# Substitutions in a minibinder against a TsaA-like domain-containing protein

The target was a TsaA-like domain-containing protein.

Target sequence: MEINPIGTAYKKESSDIMKIEIRQDYAEGLEGIDSLKEIVILYWMHELGKKERKKLKVHPRGDPTRPLAGVFTLRSPLRPNPIGVTKVRLVGREENSLFVEGLDAFDESPVVDIKKA

Starting binder: GFFLSSSEEEREERIRRLLRIFLKDARYALKLFFGDDDDEGDFDEDWDDDDNEANLRKILKIIKKVAARGSEQFPDFLRVLPKLIKRFLRRVAQ

Structure prediction before any mutation:
Amino acid sequence: MEINPIGTAYKKESSDIMKIEIRQDYAEGLEGIDSLKEIVILYWMHELGKKERKKLKVHPRGDPTRPLAGVFTLRSPLRPNPIGVTKVRLVGREENSLFVEGLDAFDESPVVDIKKA
Amino acid sequence: GFFLSSSEEEREERIRRLLRIFLKDARYALKLFFGDDDDEGDFDEDWDDDDNEANLRKILKIIKKVAARGSEQFPDFLRVLPKLIKRFLRRVAQ
């Protein structure tokens, strides 16, 4: 099974707006997206390595006073597949670039999918 | 120095922008490991995009706080932080 990144999310230095550059190979998938006010971004938390991906139980919030919980009951990044899922406002578009408000992801995060909110 | 050439001013401004992005990534990493779904306010409090020194101090204070807590997830955060530093340094060298 393979997941093909469709683009990359970039931080901007002076705003909370992120730019998502969609690869040309997938640009046709953007047809009609301008009519949507909100979209869901699925992205890979690419800074997490093998040790982080082997974890199945963690203390919520990294708080040792909380009982261990299974990662699938949480939004912890410590999980087999660190996929971020965030609903964002679509605030602009320039060709294959989308400008979104409300995405907080690592700079240069691979974008794996976009869905209607 | 007291006087900067145009190219030196451009380099310093570029480094300032890159540092701002790095600090936002560090803040995000802290939210991931030590926050919850509604926790953005705690990590975003007193954040000023135009003041890298204040933001760095805030990041260091949060790191000290979570390190003192004895969290078993602190080493996981520490494995991410060098990767963020490496990206920053790579971009400065470009």

Every structure and outcome described here was computed rather than measured.

## 1. I21->H/F34->Q

Binder I21 rested against target K11 and D107, while binder F34 grazed target R61 and G62. Predicted binding fell far below that of the start, which remained the working design. No reliable complex emerged. Lost hydrophobic packing may have mattered, but neither substitution was tested alone.

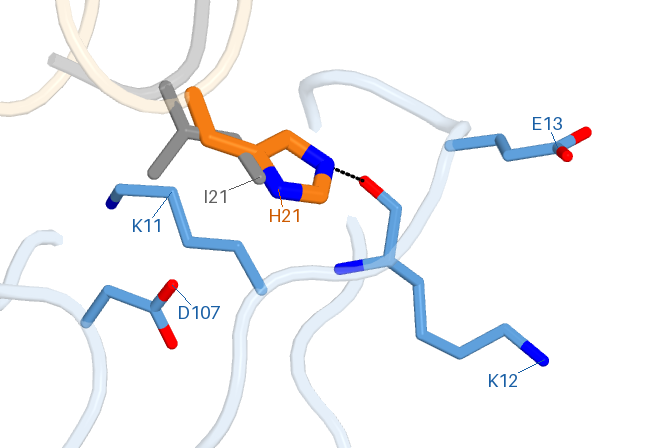
I21->H near target K11, E13 and D107, with the old side chain gray, the new one orange and target residues blue. Throughout, dashed lines are the polar contacts of just the one model drawn; the text counts only contacts that most of the models share.

## 2. D37->N/L84->Y

Binder D37 formed a salt bridge with target R75, and binder L84 touched target E47 and F106. Modelled binding deteriorated sharply versus the working design. The mutant could not be placed with confidence, so crowding by the larger tyrosine was only a possible cause.

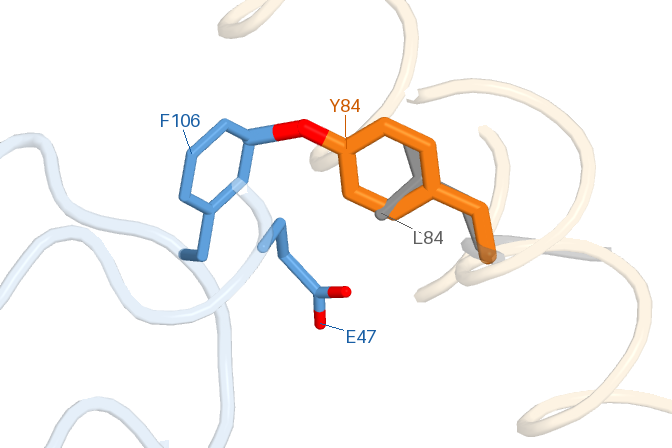
L84->Y beside target E47 and F106.

## 3. D25->W/R87->H

Binder D25 paired with target K11, touched F106 and hydrogen-bonded to the D107 backbone. Binder R87 engaged target H46, E47 and E108. The substitutions were estimated to diminish binding greatly. No dependable structure resulted, plausibly because two charged anchors had been removed together.

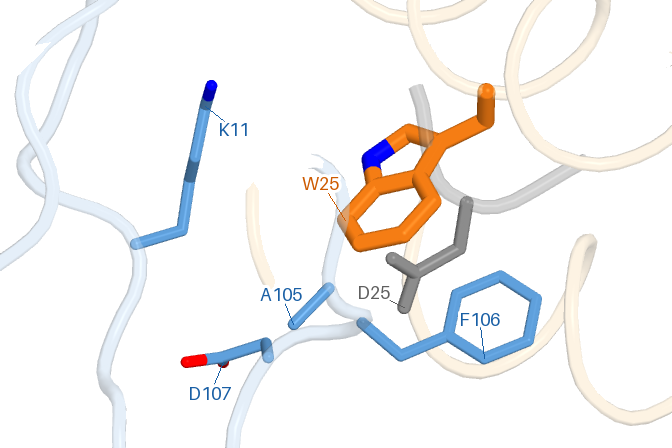
D25->W among target K11, F106 and D107.

## 4. D76->S/K83->R

Binder D76 paired with target K55 and touched L78 and the like-charged E52. Binder K83 hydrogen-bonded to the target E47 backbone. Predicted binding was about flat, and the working design was retained. The arginine kept that backbone bond, while the serine hydrogen-bonded to target E52, perhaps offsetting the lost salt bridge.

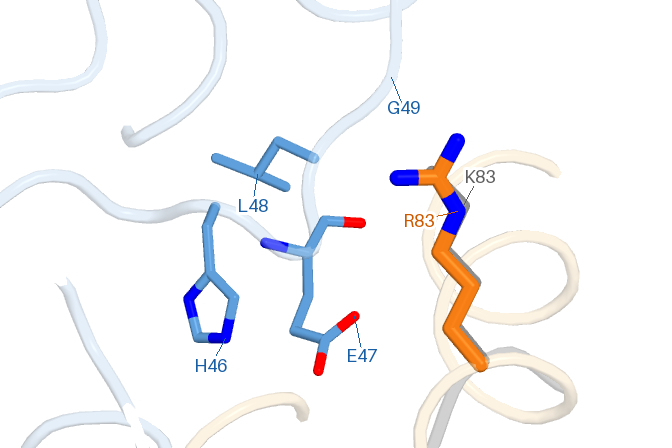
K83->R beside target H46, E47, L48 and G49.

## 5. R20->L/L32->P

Binder R20 lay against target E13, and binder L32 nestled among target M45, P77 and F106. Computed binding deteriorated relative to the working design. The new leucine only brushed target E13, and the proline reached only target P77. Reduced hydrophobic coverage and proline's tendency to distort helices were plausible causes.

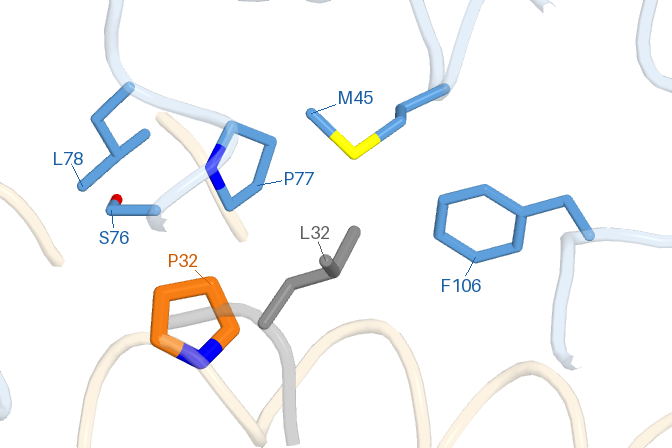
L32->P near target M45, P77 and F106.

## 6. D25->L/Y28->N

Binder D25 held target K11 and the D107 backbone, while binder Y28 covered target D104, A105 and F106. The calculation indicated greatly diminished binding. It gave no trustworthy arrangement, but leucine could not make aspartate's polar bonds, and asparagine offered much less surface than an aromatic ring.

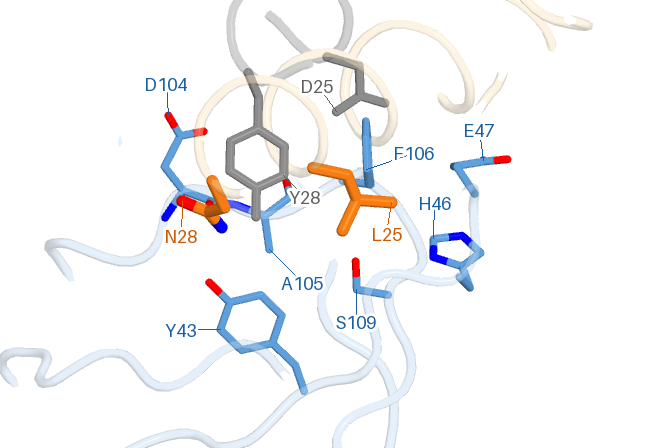
D25->L/Y28->N laid onto the earlier design's pose, near target D104, A105 and F106.

## 7. L32->F/G35->P

Binder L32 contacted target M45, P77 and F106, and binder G35, in a loop, skimmed target R61. Predicted binding went down against the working design. The phenylalanine missed target F106. The proline met target R61, but binder D36 lost its salt bridge to that residue. Either loss could have contributed.

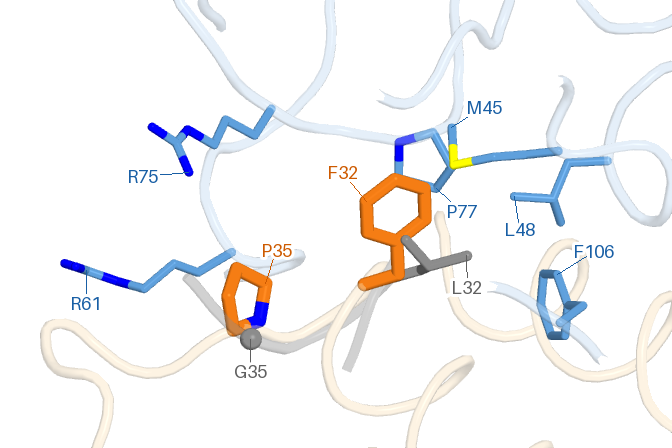
L32->F/G35->P with target M45, R61, P77 and F106.

## 8. D37->Y/L84->F

Binder D37 paired with target R75, and binder L84 leaned on target E47 and F106. Modelled binding worsened versus the working design. Both rings kept those neighbours, but the salt bridge vanished and binder V80 lost contact with target F106. A ring at position 84 may have disturbed the adjacent packing.

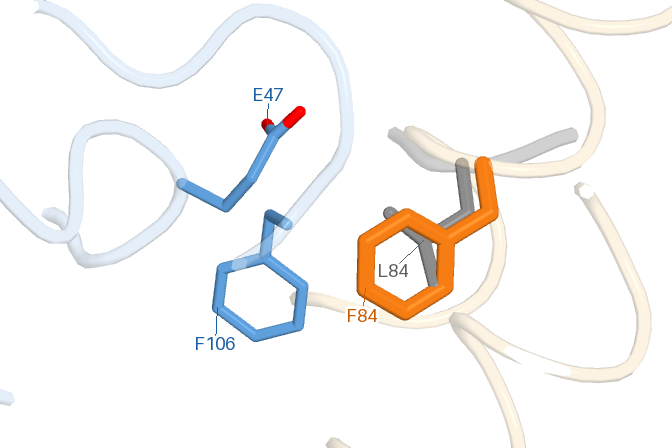
L84->F beside target E47 and F106.

## 9. S71->N/R79->D

Binder S71 hydrogen-bonded to the target G62 backbone, and binder R79 paired with target E52 near K51 and K55. Estimated binding changed little, and neither substitution was kept. The asparagine bonded to the target R61 backbone instead. The aspartate paired with target K51 but approached E52, suggesting that either charge met both attraction and repulsion here.

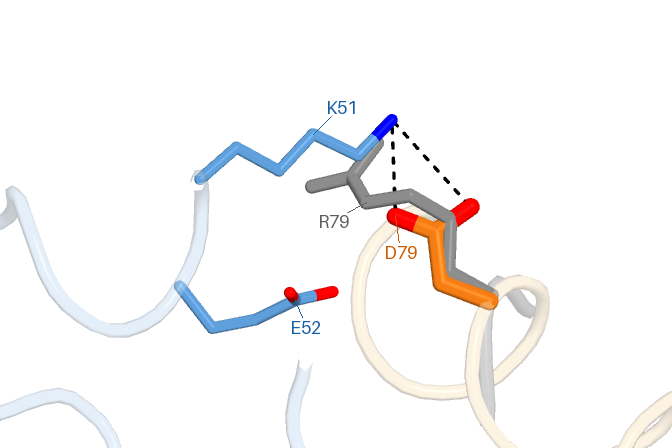
R79->D near target K51 and E52.

## 10. K83->R/R91->K

In the binder's fourth helix, K83 contacted target E47, and R91 bridged target D107 and E108. Predicted binding went up, and this mutant became the working design. The lysine kept both bridges, while the arginine added one to target E52. Its longer reach may have helped, although the same substitution made no such bridge in mutant 4.

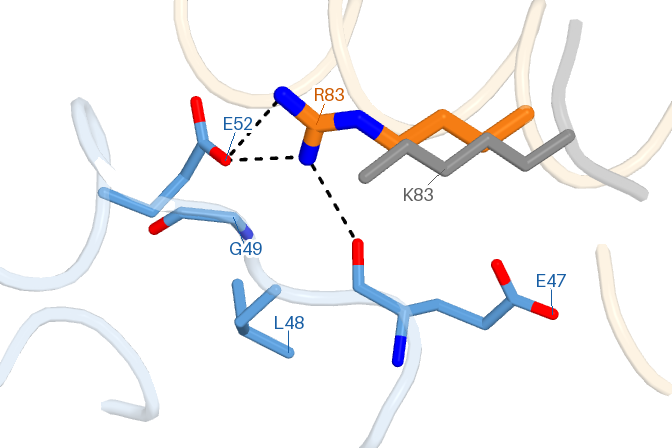
K83->R with target E47, G49 and E52.

## 11. R20->N/D37->K

Binder R20 touched target E13, while binder D37 now scarcely reached target R75. Computed binding improved over the working design, and both substitutions were carried forward. The asparagine added a hydrogen bond to the target S14 backbone, and binder I21 gained contact with target K12. A closer fit to this loop may have outweighed placing lysine near the positive target R75.

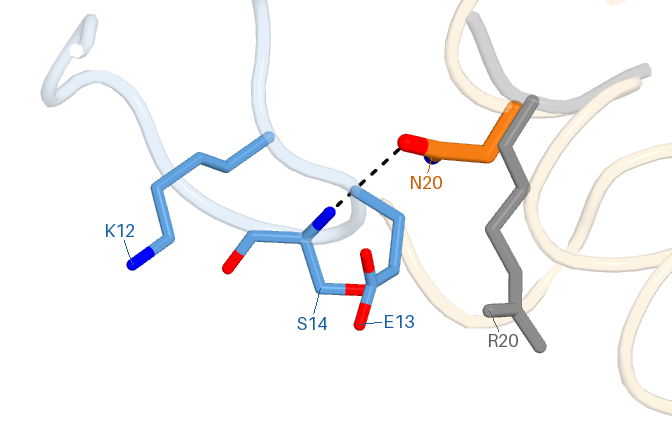
R20->N beside target K12, E13 and S14.

## 12. S71->Q/V80->L

Binder S71 bonded to the target G62 backbone, and binder V80 lightly touched target E47, L48 and F106. The pair was estimated to diminish binding and was dropped. The leucine packed more fully against target E47 and F106, but the glutamine lost the hydrogen bond. The added packing apparently did not offset this and other lost contacts.

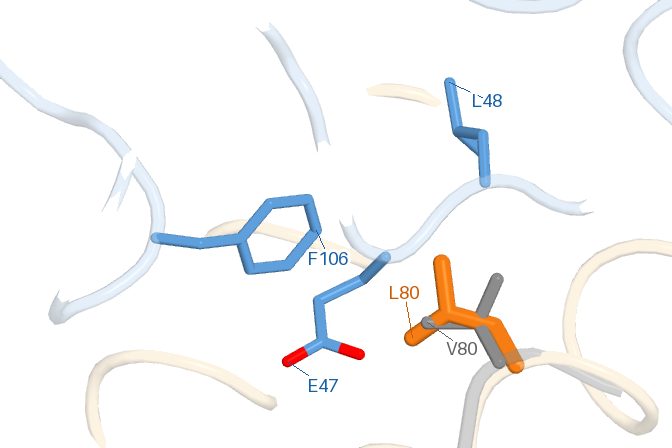
V80->L near target E47, L48 and F106.

## 13. K24->L/R83->K

Binder K24 touched target K11 and hydrogen-bonded to the K12 and S15 backbones. Binder R83 engaged target E47 and E52. Predicted binding fell below that of the working design. The leucine still touched the loop but lost both hydrogen bonds, and the lysine lost the bridge to target E52. Binder N20 also released the loop, suggesting a weaker polar grip there.

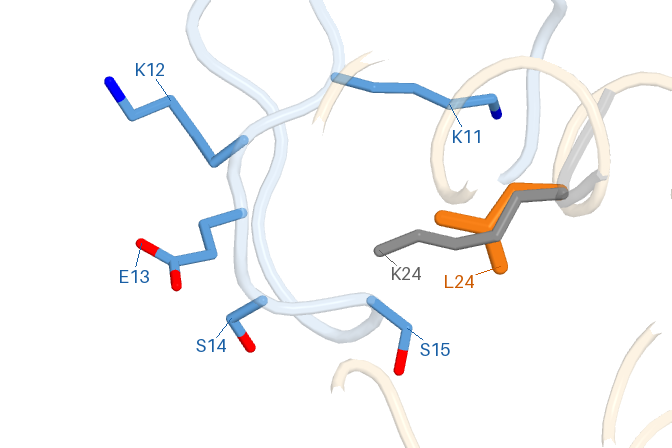
K24->L along the target loop region from K11 to S15.

## 14. L32->I/R83->I

Binder L32 sat among target M45, P77 and F106, while binder R83 bonded to target E47 and E52. Modelled binding held roughly steady, leaving the working design in place. Binder I32 preserved all three hydrophobic contacts. Binder I83 merely touched target E47, which suggested that arginine's polar bonds were not essential.

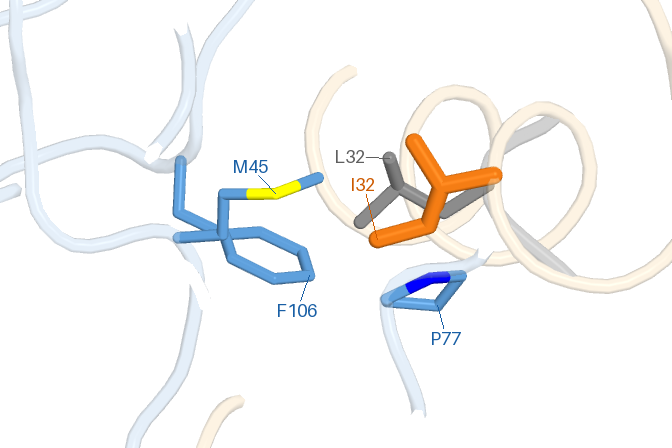
L32->I among target M45, P77 and F106.

## 15. N20->S/Y28->F

Binder N20 hydrogen-bonded to the target S14 backbone, and binder Y28 to that of target D104. The calculation found little change in binding, and the pair was not adopted. The serine bonded to the target E13 backbone instead. The phenylalanine still covered target D104, A105 and F106, so the ring probably mattered more than its hydroxyl.

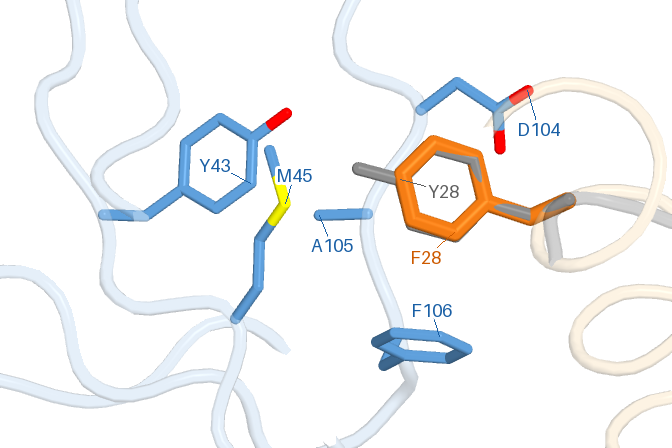
Y28->F beside target D104, A105 and F106.

## 16. K24->Q/P82->A

Binder K24 contacted target K11, K12 and S15, whereas binder P82 had no lasting target contact. Predicted binding rose above that of the working design, and both substitutions were kept. The glutamine retained the target K12 backbone bond and touched K11 and S15, while binder R16 gained a salt bridge to target E13. Removing a positive charge near target K11 could have helped, as could replacing a proline within a helix.

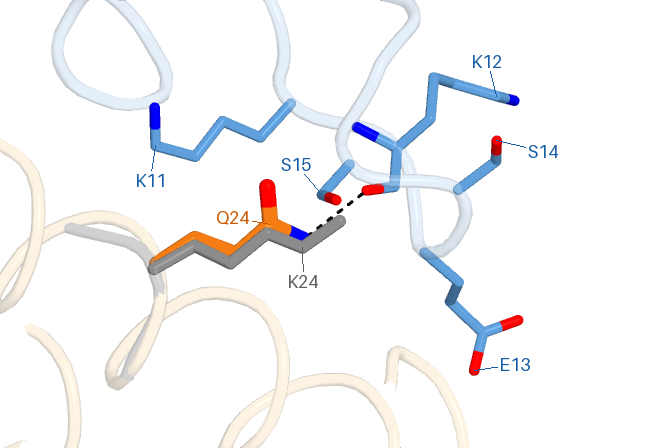
K24->Q alongside target K11, K12 and S15.

## What the predictions favored

Mutant 16 was the best design overall, with predicted binding far better than at the start. It carried R20->N/K24->Q/D37->K/P82->A/K83->R/R91->K.

Final binder: GFFLSSSEEEREERIRRLLNIFLQDARYALKLFFGDKDDEGDFDEDWDDDDNEANLRKILKIIKKVAARGSEQFPDFLRVLARLIKRFLRKVAQ

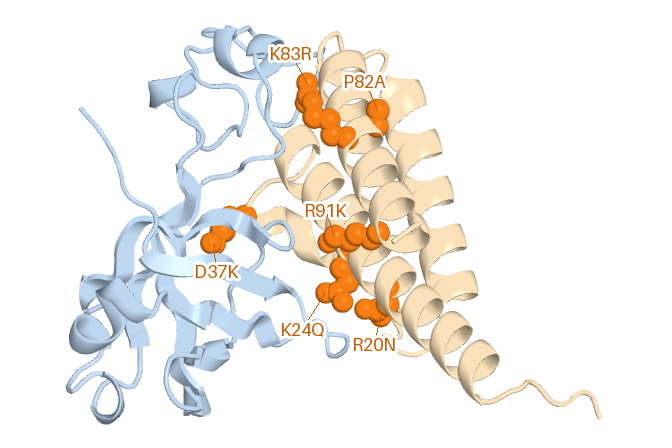
The final complex, with the target pale blue, the binder pale orange and side chains that differ from the start as orange spheres.

The predictions favored a hydrophobic centre over target M45, P77 and F106, supplied by an aromatic ring at binder position 28, leucine or isoleucine at 32, phenylalanine at 33 and leucine at 84. Complementary charges surrounded it: binder D25 faced target K11, while binder R87 and a basic residue at 91 faced the acidic group of target E47, D107 and E108. Neutral polar side chains at binder positions 20 and 24 suited the target's K12 to S15 loop, and binder positions 79 and 83 tolerated varied chemistry.

Because substitutions came in pairs, these individual preferences remained inferences. The changes to avoid, as modelled, were hydrophobic replacements for binder D25, loss of the ring at 28, proline or phenylalanine at 32, aromatic residues at 84, and polar replacements for I21 and F34 together.